Side-chain replacements in a minibinder against a Delftia HAD domain-containing protein

Target, a HAD domain-containing protein from Delftia (possibly one domain of it): MSSLDAIGEECEKRAPVRKPPVLFVDFDDVIALGTPYGGRHLLLRPQPVDLHLHLWHPPALAALLSVVAEAKPAIVLTTTWLRFLDLASARQLFQRTNAALLAEQLHPFGEAPQTVGQTRLQAIDAWMELHGQPKNYGILDDVESGTGLIGSRHDVAGRLFLCELGQGFRPEQVPSVLRVLGGP

Starting minibinder, 67 residues: MSKLTPEEREAEKERAREFFEYWKRKFRRRGLSVEELDADEEQLLDLVEYGEGKSAREAFSEGLDAD

A model of the two together, with the target as the first chain:
């Protein structure tokens, strides 16, 4: 019957939608070093007129953008800045601070906030329980706020990438992050 | 113009202290002086105290619109 053939043909032409890899991204000591400007300056008045040029640490932002351009991950924010930003505000911040690719790649549920009393591990695990654990994912955090991730199941699986305080995400870390976002 | 109630004002001040406690901890761990952060915290607490404080979302949105 031609109608059954048309239905079968349409189903055969549809490939399964592949879920993108997920990258969990912190800000402080990952892409924002707090000097000369940092998250606190979003709260102050007047804001520095050049805040939009100096909020992010340029080498760290460039390294992150290179990962995002290559792997096109869905980005989930874990930053404490979620206490004063929502997802819409974070998107606008990226668009205004030369980080539009990050705005473009935000996951529809792109917030894994750390509530009072939660560790960073608990916040990420809560996100994964609610939305499913991604097959391919990485976690960018710093050695201070990411202390509770050391030795976790994510660290044992090679998914944890820690940044040294005051240095941020480094170009040397890019290949390893890409491997976990694009690996089998 | 909606003014914060005394209770809301105290909650905003406590939230401001929590933000700065977090950032100061990171600066101390890096071996950096927190003197600038102490001054910035005082500025934010004064903004909240005198009814001119705004949420970070409101302040950020106003900066975007000014551009």
């Amino acid at each position: 019957m031609s109608s059954l053939d048309a239905i079968g043909e349409e189903c055969e032409k549809r490939a399964p939608v592949r879920k993108p890899p997920v990258l969990f991204v912190d800000f402080d000591d990952v892409i924002a070093l707090g000097t000369p400007y940092g998250g606190r300056h979003l709260l102050l008045r007047p804001q520095p007129v050049d805040l939009h040029l100096h909020l992010w640490h340029p080498p760290a932002l460039a390294a992150l953008l290179s990962v995002v351009a290559e792997a096109k991950p869905a980005i989930v924010l874990t930053t404490t800045w979620l206490r004063f930003l929502d997802l819409a505000s974070a998107r606008q911040l990226f668009q205004r601070t030369n980080a539009a690719l990050l705005a473009e790649q935000l996951h529809p549920f792109g917030e894994a906030p750390q509530t009072v009393g939660q560790t960073r591990l608990q916040a990420i695990d809560a996100w994964m329980e609610l939305h499913g654990q991604p097959k391919n994912y990485g976690i960018l955090d710093d050695v201070e706020s990411g202390t509770g991730l050391i030795g976790s199941r994510h660290d044992v699986a090679g998914r944890l990438f820690l940044c040294e305080l005051g240095q941020g995400f480094r170009p040397e870390q890019v290949p390893s992050v890409l491997r976990v976002l694009g690996g089998p | 113009m909606s003014k914060l109630t005394p209770e809301e004002r105290e909650a905003e001040k406590e939230r401001a202290r929590e933000f700065f406690e977090y950032w100061k901890r990171k600066f101390r761990r890096r071996g950096l002086s927190v003197e600038e952060l102490d001054a910035d915290e005082e500025q934010l607490l004064d903004l909240v105290e005198y009814g001119e404080g705004k949420s970070a979302r409101e302040a950020f949105s106003e900066g975007l619109d000014a551009d």

Binder helix 1 lays aromatic side chains against target R40, T80 and F84, and basic ones against the acidic target residues D29, D142 and E144. Helix 2 meets target R40, L43, L44 and R45, while helix 3 reaches target L42 and the stretch from D86 to R96.

All structures and outcomes here come from a prediction model rather than measurement, and real binding may differ. Each variant is built on and compared with the best design so far, called the template.

The first variant combines F19->Q and A59->D, and predicted affinity rises. Binder F19 rests against target L43, R83 and F84; glutamine keeps the F84 contact and hydrogen-bonds to T80 and R83. Binder D59 turns a marginal contact into a salt bridge and a backbone hydrogen bond with target R45. Both replacements plausibly satisfy polar partners, though their shares cannot be separated. Both enter the template.

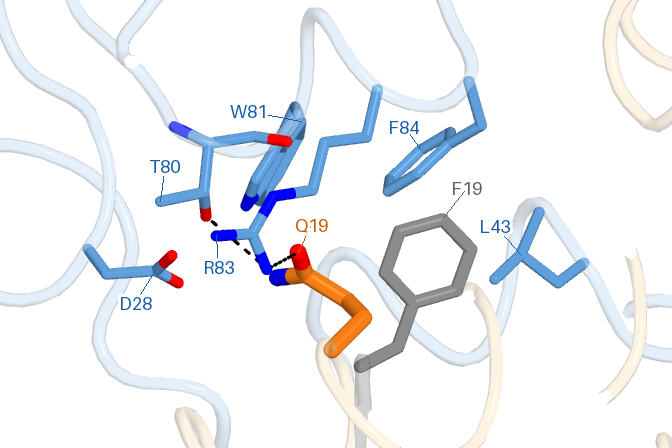
F19->Q near target T80, R83 and F84, with the old side chain gray, the new one orange and target residues blue. Dashes in these pictures mark polar contacts in a single prediction; only those that persist from model to model count as bonds in the text.

With F20->D, predicted affinity falls sharply. The binder's ring lies against target R40, and aspartate forms a salt bridge there instead. Binder D40 also stops packing against that arginine. An aromatic face seems to serve R40 better here than an opposite charge, which is costly to strip of water. F20 stays.

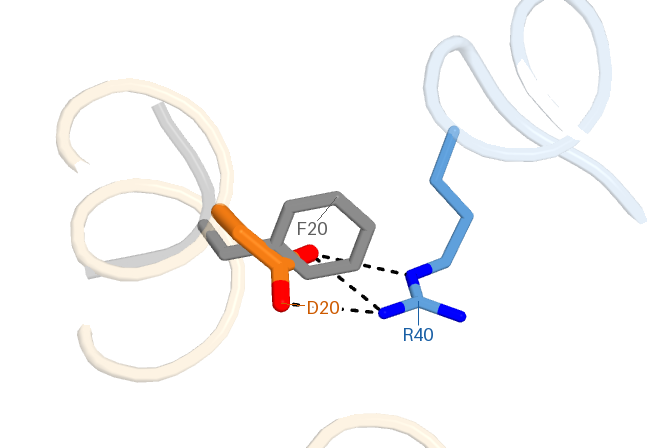
F20->D beside target R40.

L64->K leaves predicted affinity about level. Leucine contacts target L93 and R96, whereas lysine only grazes Q92. New contacts elsewhere, including binder F60 against target R96, may offset the loss. The template keeps leucine.

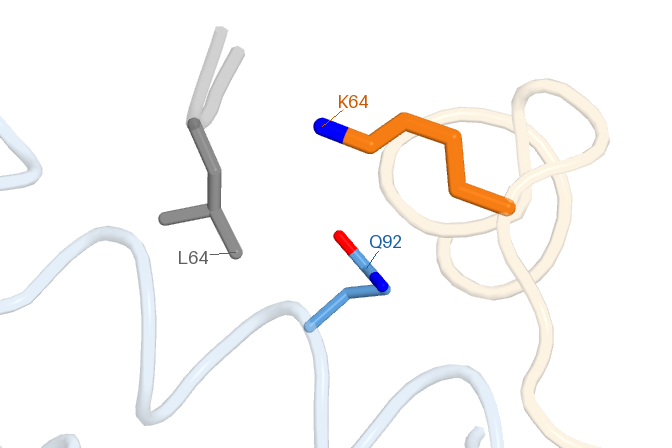
L64->K near target Q92, with the old binder laid onto the new pose.

L32->M makes little difference to the modelled interface. Methionine in this binder loop settles against target T35, which leucine hardly reaches. The added contact appears to be worth little, and it is not carried forward.

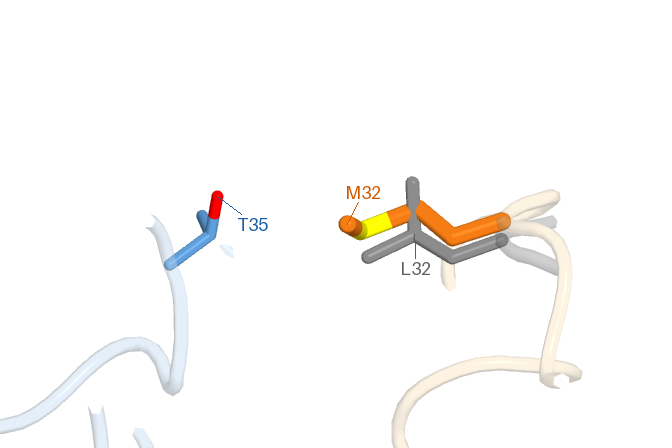
L32->M beside target T35.

Pairing Q19->H with R57->L gives no clear predicted gain or loss. Histidine retains the hydrogen bond to target T80 but lies against R83 without bonding to it. Binder L57 keeps arginine's contact with target F84 and gives up D86. The pair seems tolerated, and the template stands.

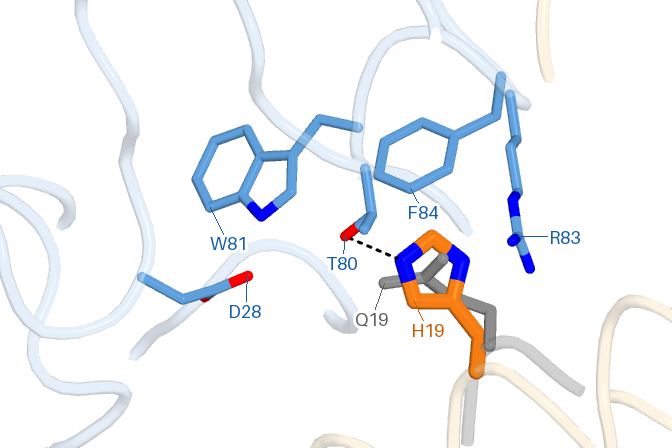
Q19->H among target T80, R83 and F84.

Together, Q19->W and K26->Y are expected to reduce affinity greatly. Tryptophan covers target L43, R83 and F84 but lacks glutamine's hydrogen bonds to T80 and R83. Tyrosine exchanges lysine's salt bridges with target D29 and D142 for hydrogen bonds around D29, A32 and L33. Binder W23 and R25 also lose their respective polar links to target D28 and E144. The added bulk may unsettle helix 1, and neither replacement is kept.

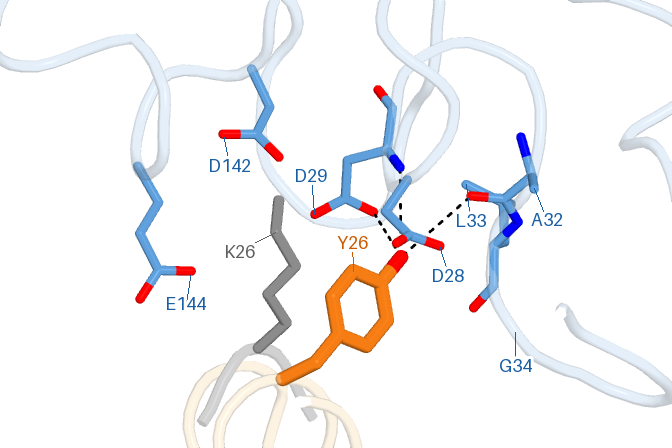
K26->Y near target D28, D29, A32, L33 and D142.

The variant with A56->L and F60->A is more likely to bind, by the model. Binder position 56 only brushes target L43 and F84 with either side chain. Binder F60 touches target L42, L85, S89, Q92 and L93, while alanine meets just F84. Those lost contacts do not explain a gain, although binder R15 now reaches target R83 and binder D59 reaches target L43, suggesting a better overall seating. Both replacements join the template.

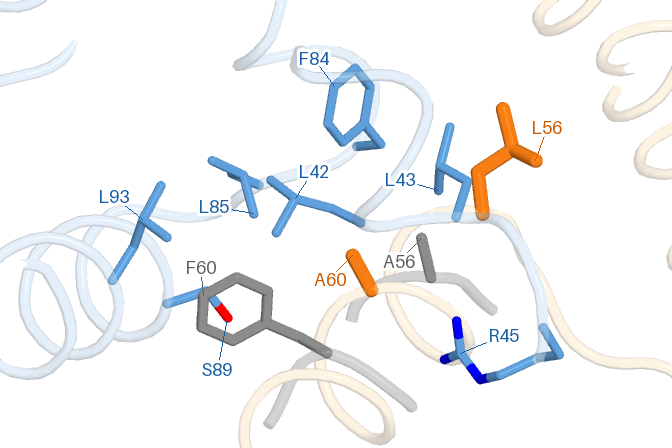
F60->A and A56->L near target L42, L43, F84, L85 and S89.

Reversing one of them, A60->F, brings a predicted loss. The ring adds target L42, L85 and S89 to alanine's contact with F84, but binder D59 no longer packs against target L43. This isolates position 60: with L56 present, the model prefers alanine, perhaps because it lets helix 3 sit closer. A60 remains.

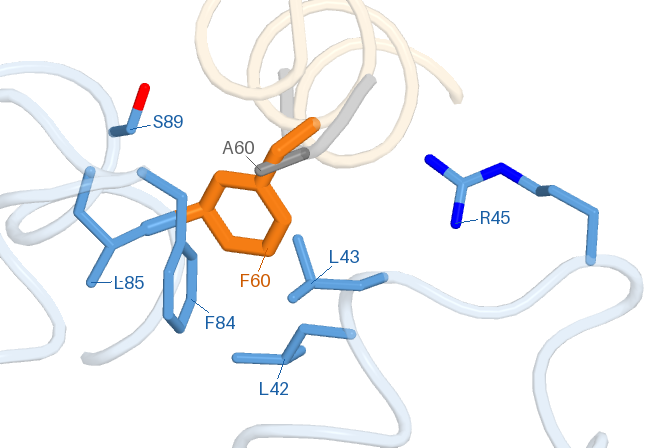
A60->F among target L42, F84, L85 and S89.

With K26->Y and L32->R, predicted affinity holds steady. Tyrosine replaces lysine's salt bridges with packing on target D29 and D142 and a hydrogen bond to the latter, while arginine gains contact with target T35. That Y26 is tolerated here casts suspicion on W19 in the earlier loss, though both the template and the accompanying replacement differ. The pair is set aside.

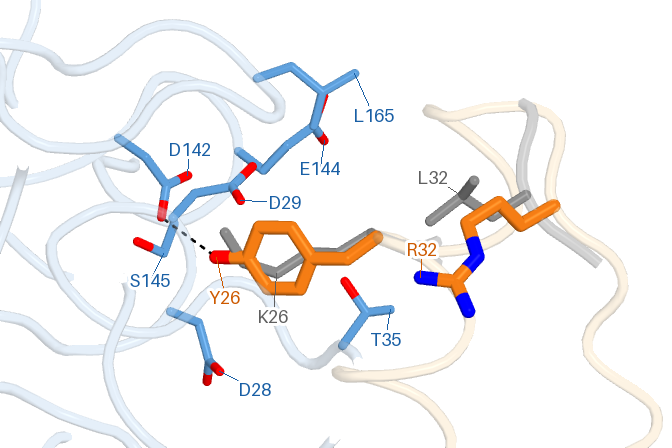
K26->Y and L32->R near target D28, D29, T35 and D142.

K26->N with R30->N is about as likely to bind as the template, by the model. Both binder positions lose their salt bridges, and N26 scarcely reaches the target. However, binder N30 hydrogen-bonds to target D29 and the G166 backbone, and binder R29 pairs with target D142, which may compensate. The template retains K26 and R30.

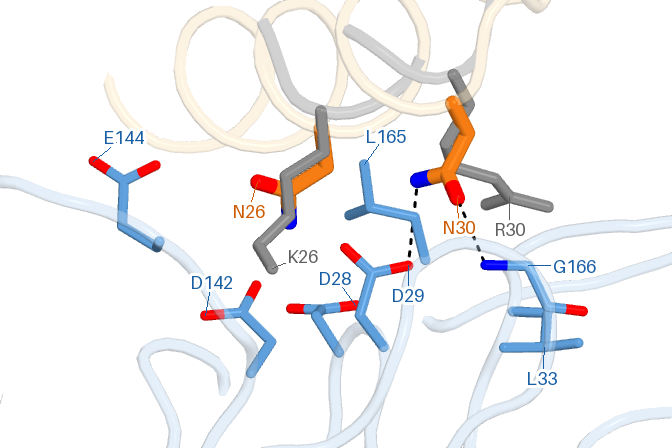
R30->N and K26->N near target D28, D29, D142, L165 and G166.

R30->W has no appreciable effect on predicted affinity. Arginine's salt bridge to target D29 and hydrogen bond to the L33 backbone give way to a ring lying against target L33, T35 and G166. Packing apparently substitutes for polar bonds here. The template is unchanged.

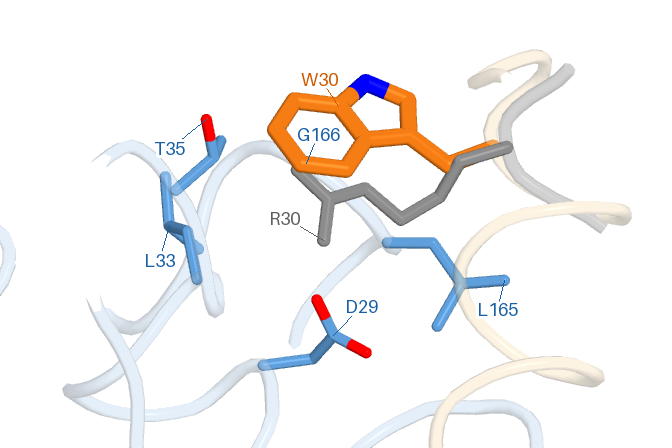
R30->W near target D29, L33, T35 and G166.

At the binder's C-terminus, D67->L is expected to enhance affinity. Aspartate has no stable partner, whereas leucine nestles against target L51, H52 and R96. The backbones of binder G63 and D65 also gain hydrogen bonds to target Q47 and R96, respectively. A nonpolar side chain probably anchors an otherwise loose end, and L67 enters the template.

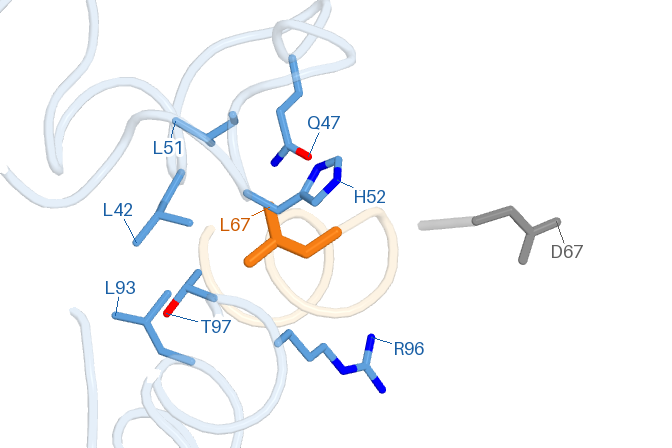
D67->L near target L51, H52 and R96, with the old binder laid onto the new pose.

With L44->Q and L67->S, the modelled interface deteriorates markedly. Binder Q44 nearly loses leucine's contact with target L43. Serine hydrogen-bonds to target R96 but leaves L51 and H52, and binder Q19 loses packing against target T80 and R83. Reduced hydrophobic contact is a likely cause, though it cannot be assigned to one position. Both leucines stay.

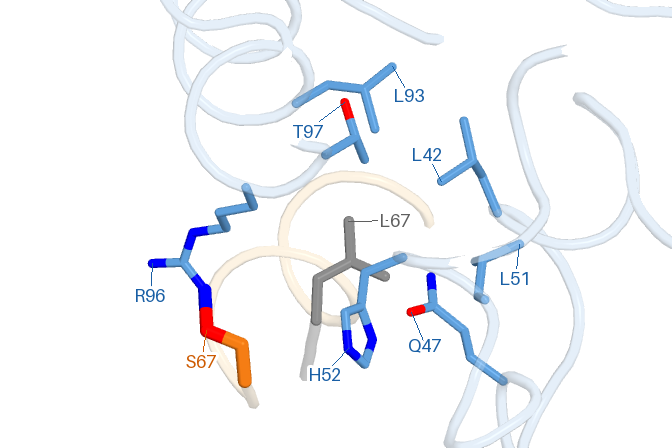
L67->S near target L51, H52 and R96.

Predicted affinity falls with Y22->N and G63->Y. Binder Y22 spans target D28, T80 and S145, where asparagine offers only a hydrogen bond to T80. Binder Y63 leans on target Q47 in place of glycine's backbone hydrogen bond, and binder K26 loses its salt bridge to target D29. Either removing the first ring or adding the second could be responsible. Neither replacement is retained.

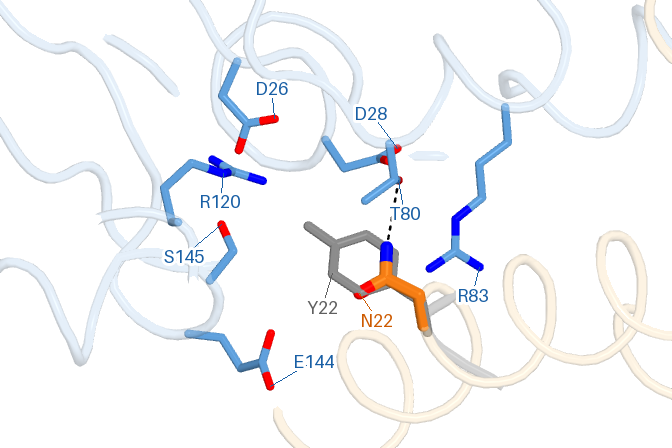
Y22->N near target D28, T80 and S145.

L44->M plus L64->N produces a large predicted loss. Methionine preserves the contact with target L43. Asparagine hydrogen-bonds to the target S89 backbone but gives up leucine's packing against S89, Q92 and L93, and binder R15 and Q19 lose packing on target R83. The contacts point toward position 64, yet lysine is tolerated there on an earlier template, so a role for binder M44 remains open. The template stands.

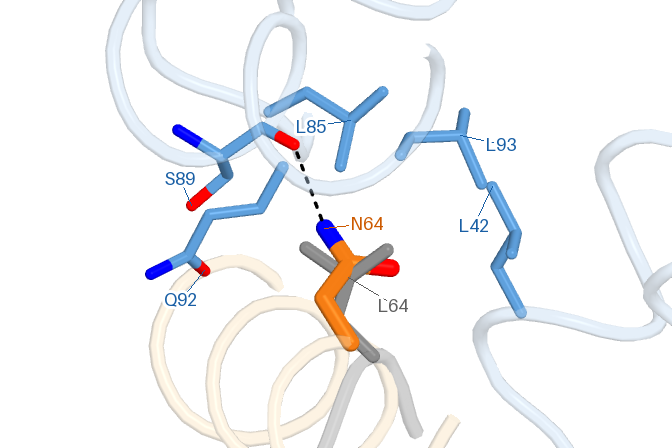
L64->N among target S89, Q92 and L93.

D65->N leaves predicted affinity essentially unchanged. Aspartate hydrogen-bonds to target Q92 and, through its backbone, to R96, while asparagine only skims R96. These bonds seem to contribute little, and D65 stays.

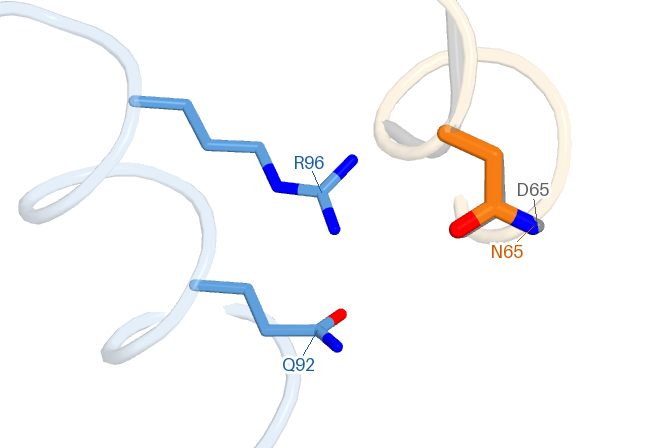
D65->N beside target Q92 and R96.

The best design carries F19->Q, A56->L, A59->D, F60->A and D67->L. By the model, it is far more likely to bind than the start, and its interface is confidently predicted.

Final sequence: MSKLTPEEREAEKERAREQFEYWKRKFRRRGLSVEELDADEEQLLDLVEYGEGKSLREDASEGLDAL

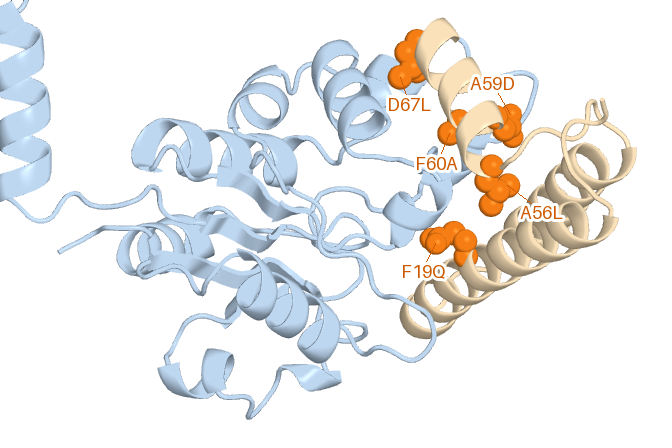
The whole final complex, with the target pale blue, the binder pale orange and side chains that differ from the start as orange spheres.

On binder helix 1, the predictions favor an aromatic ring at position 20 against target R40. Paired replacements also suggest keeping tyrosine at 22 and a moderately sized hydrogen-bonding residue, glutamine or histidine, at 19 facing target T80. Binder W23 and F27 sit in the interface but are untested. Binder K26 and R30 complement the target's acidic patch, although some neutral side chains do about as well.

Further along the binder, the clearest predicted preferences are alanine over phenylalanine at 60 and leucine over aspartate at 67, beside target L51 and H52. With less certainty, the model favors aspartate at 59 opposite target R45, and leucines at 44 and 64 against target L43 and L93, respectively. The predictions argue against aspartate at 20 and bulk at 60, and suggest caution with tryptophan at 19 or with trading well-packed side chains for small polar ones, even when a new hydrogen bond forms.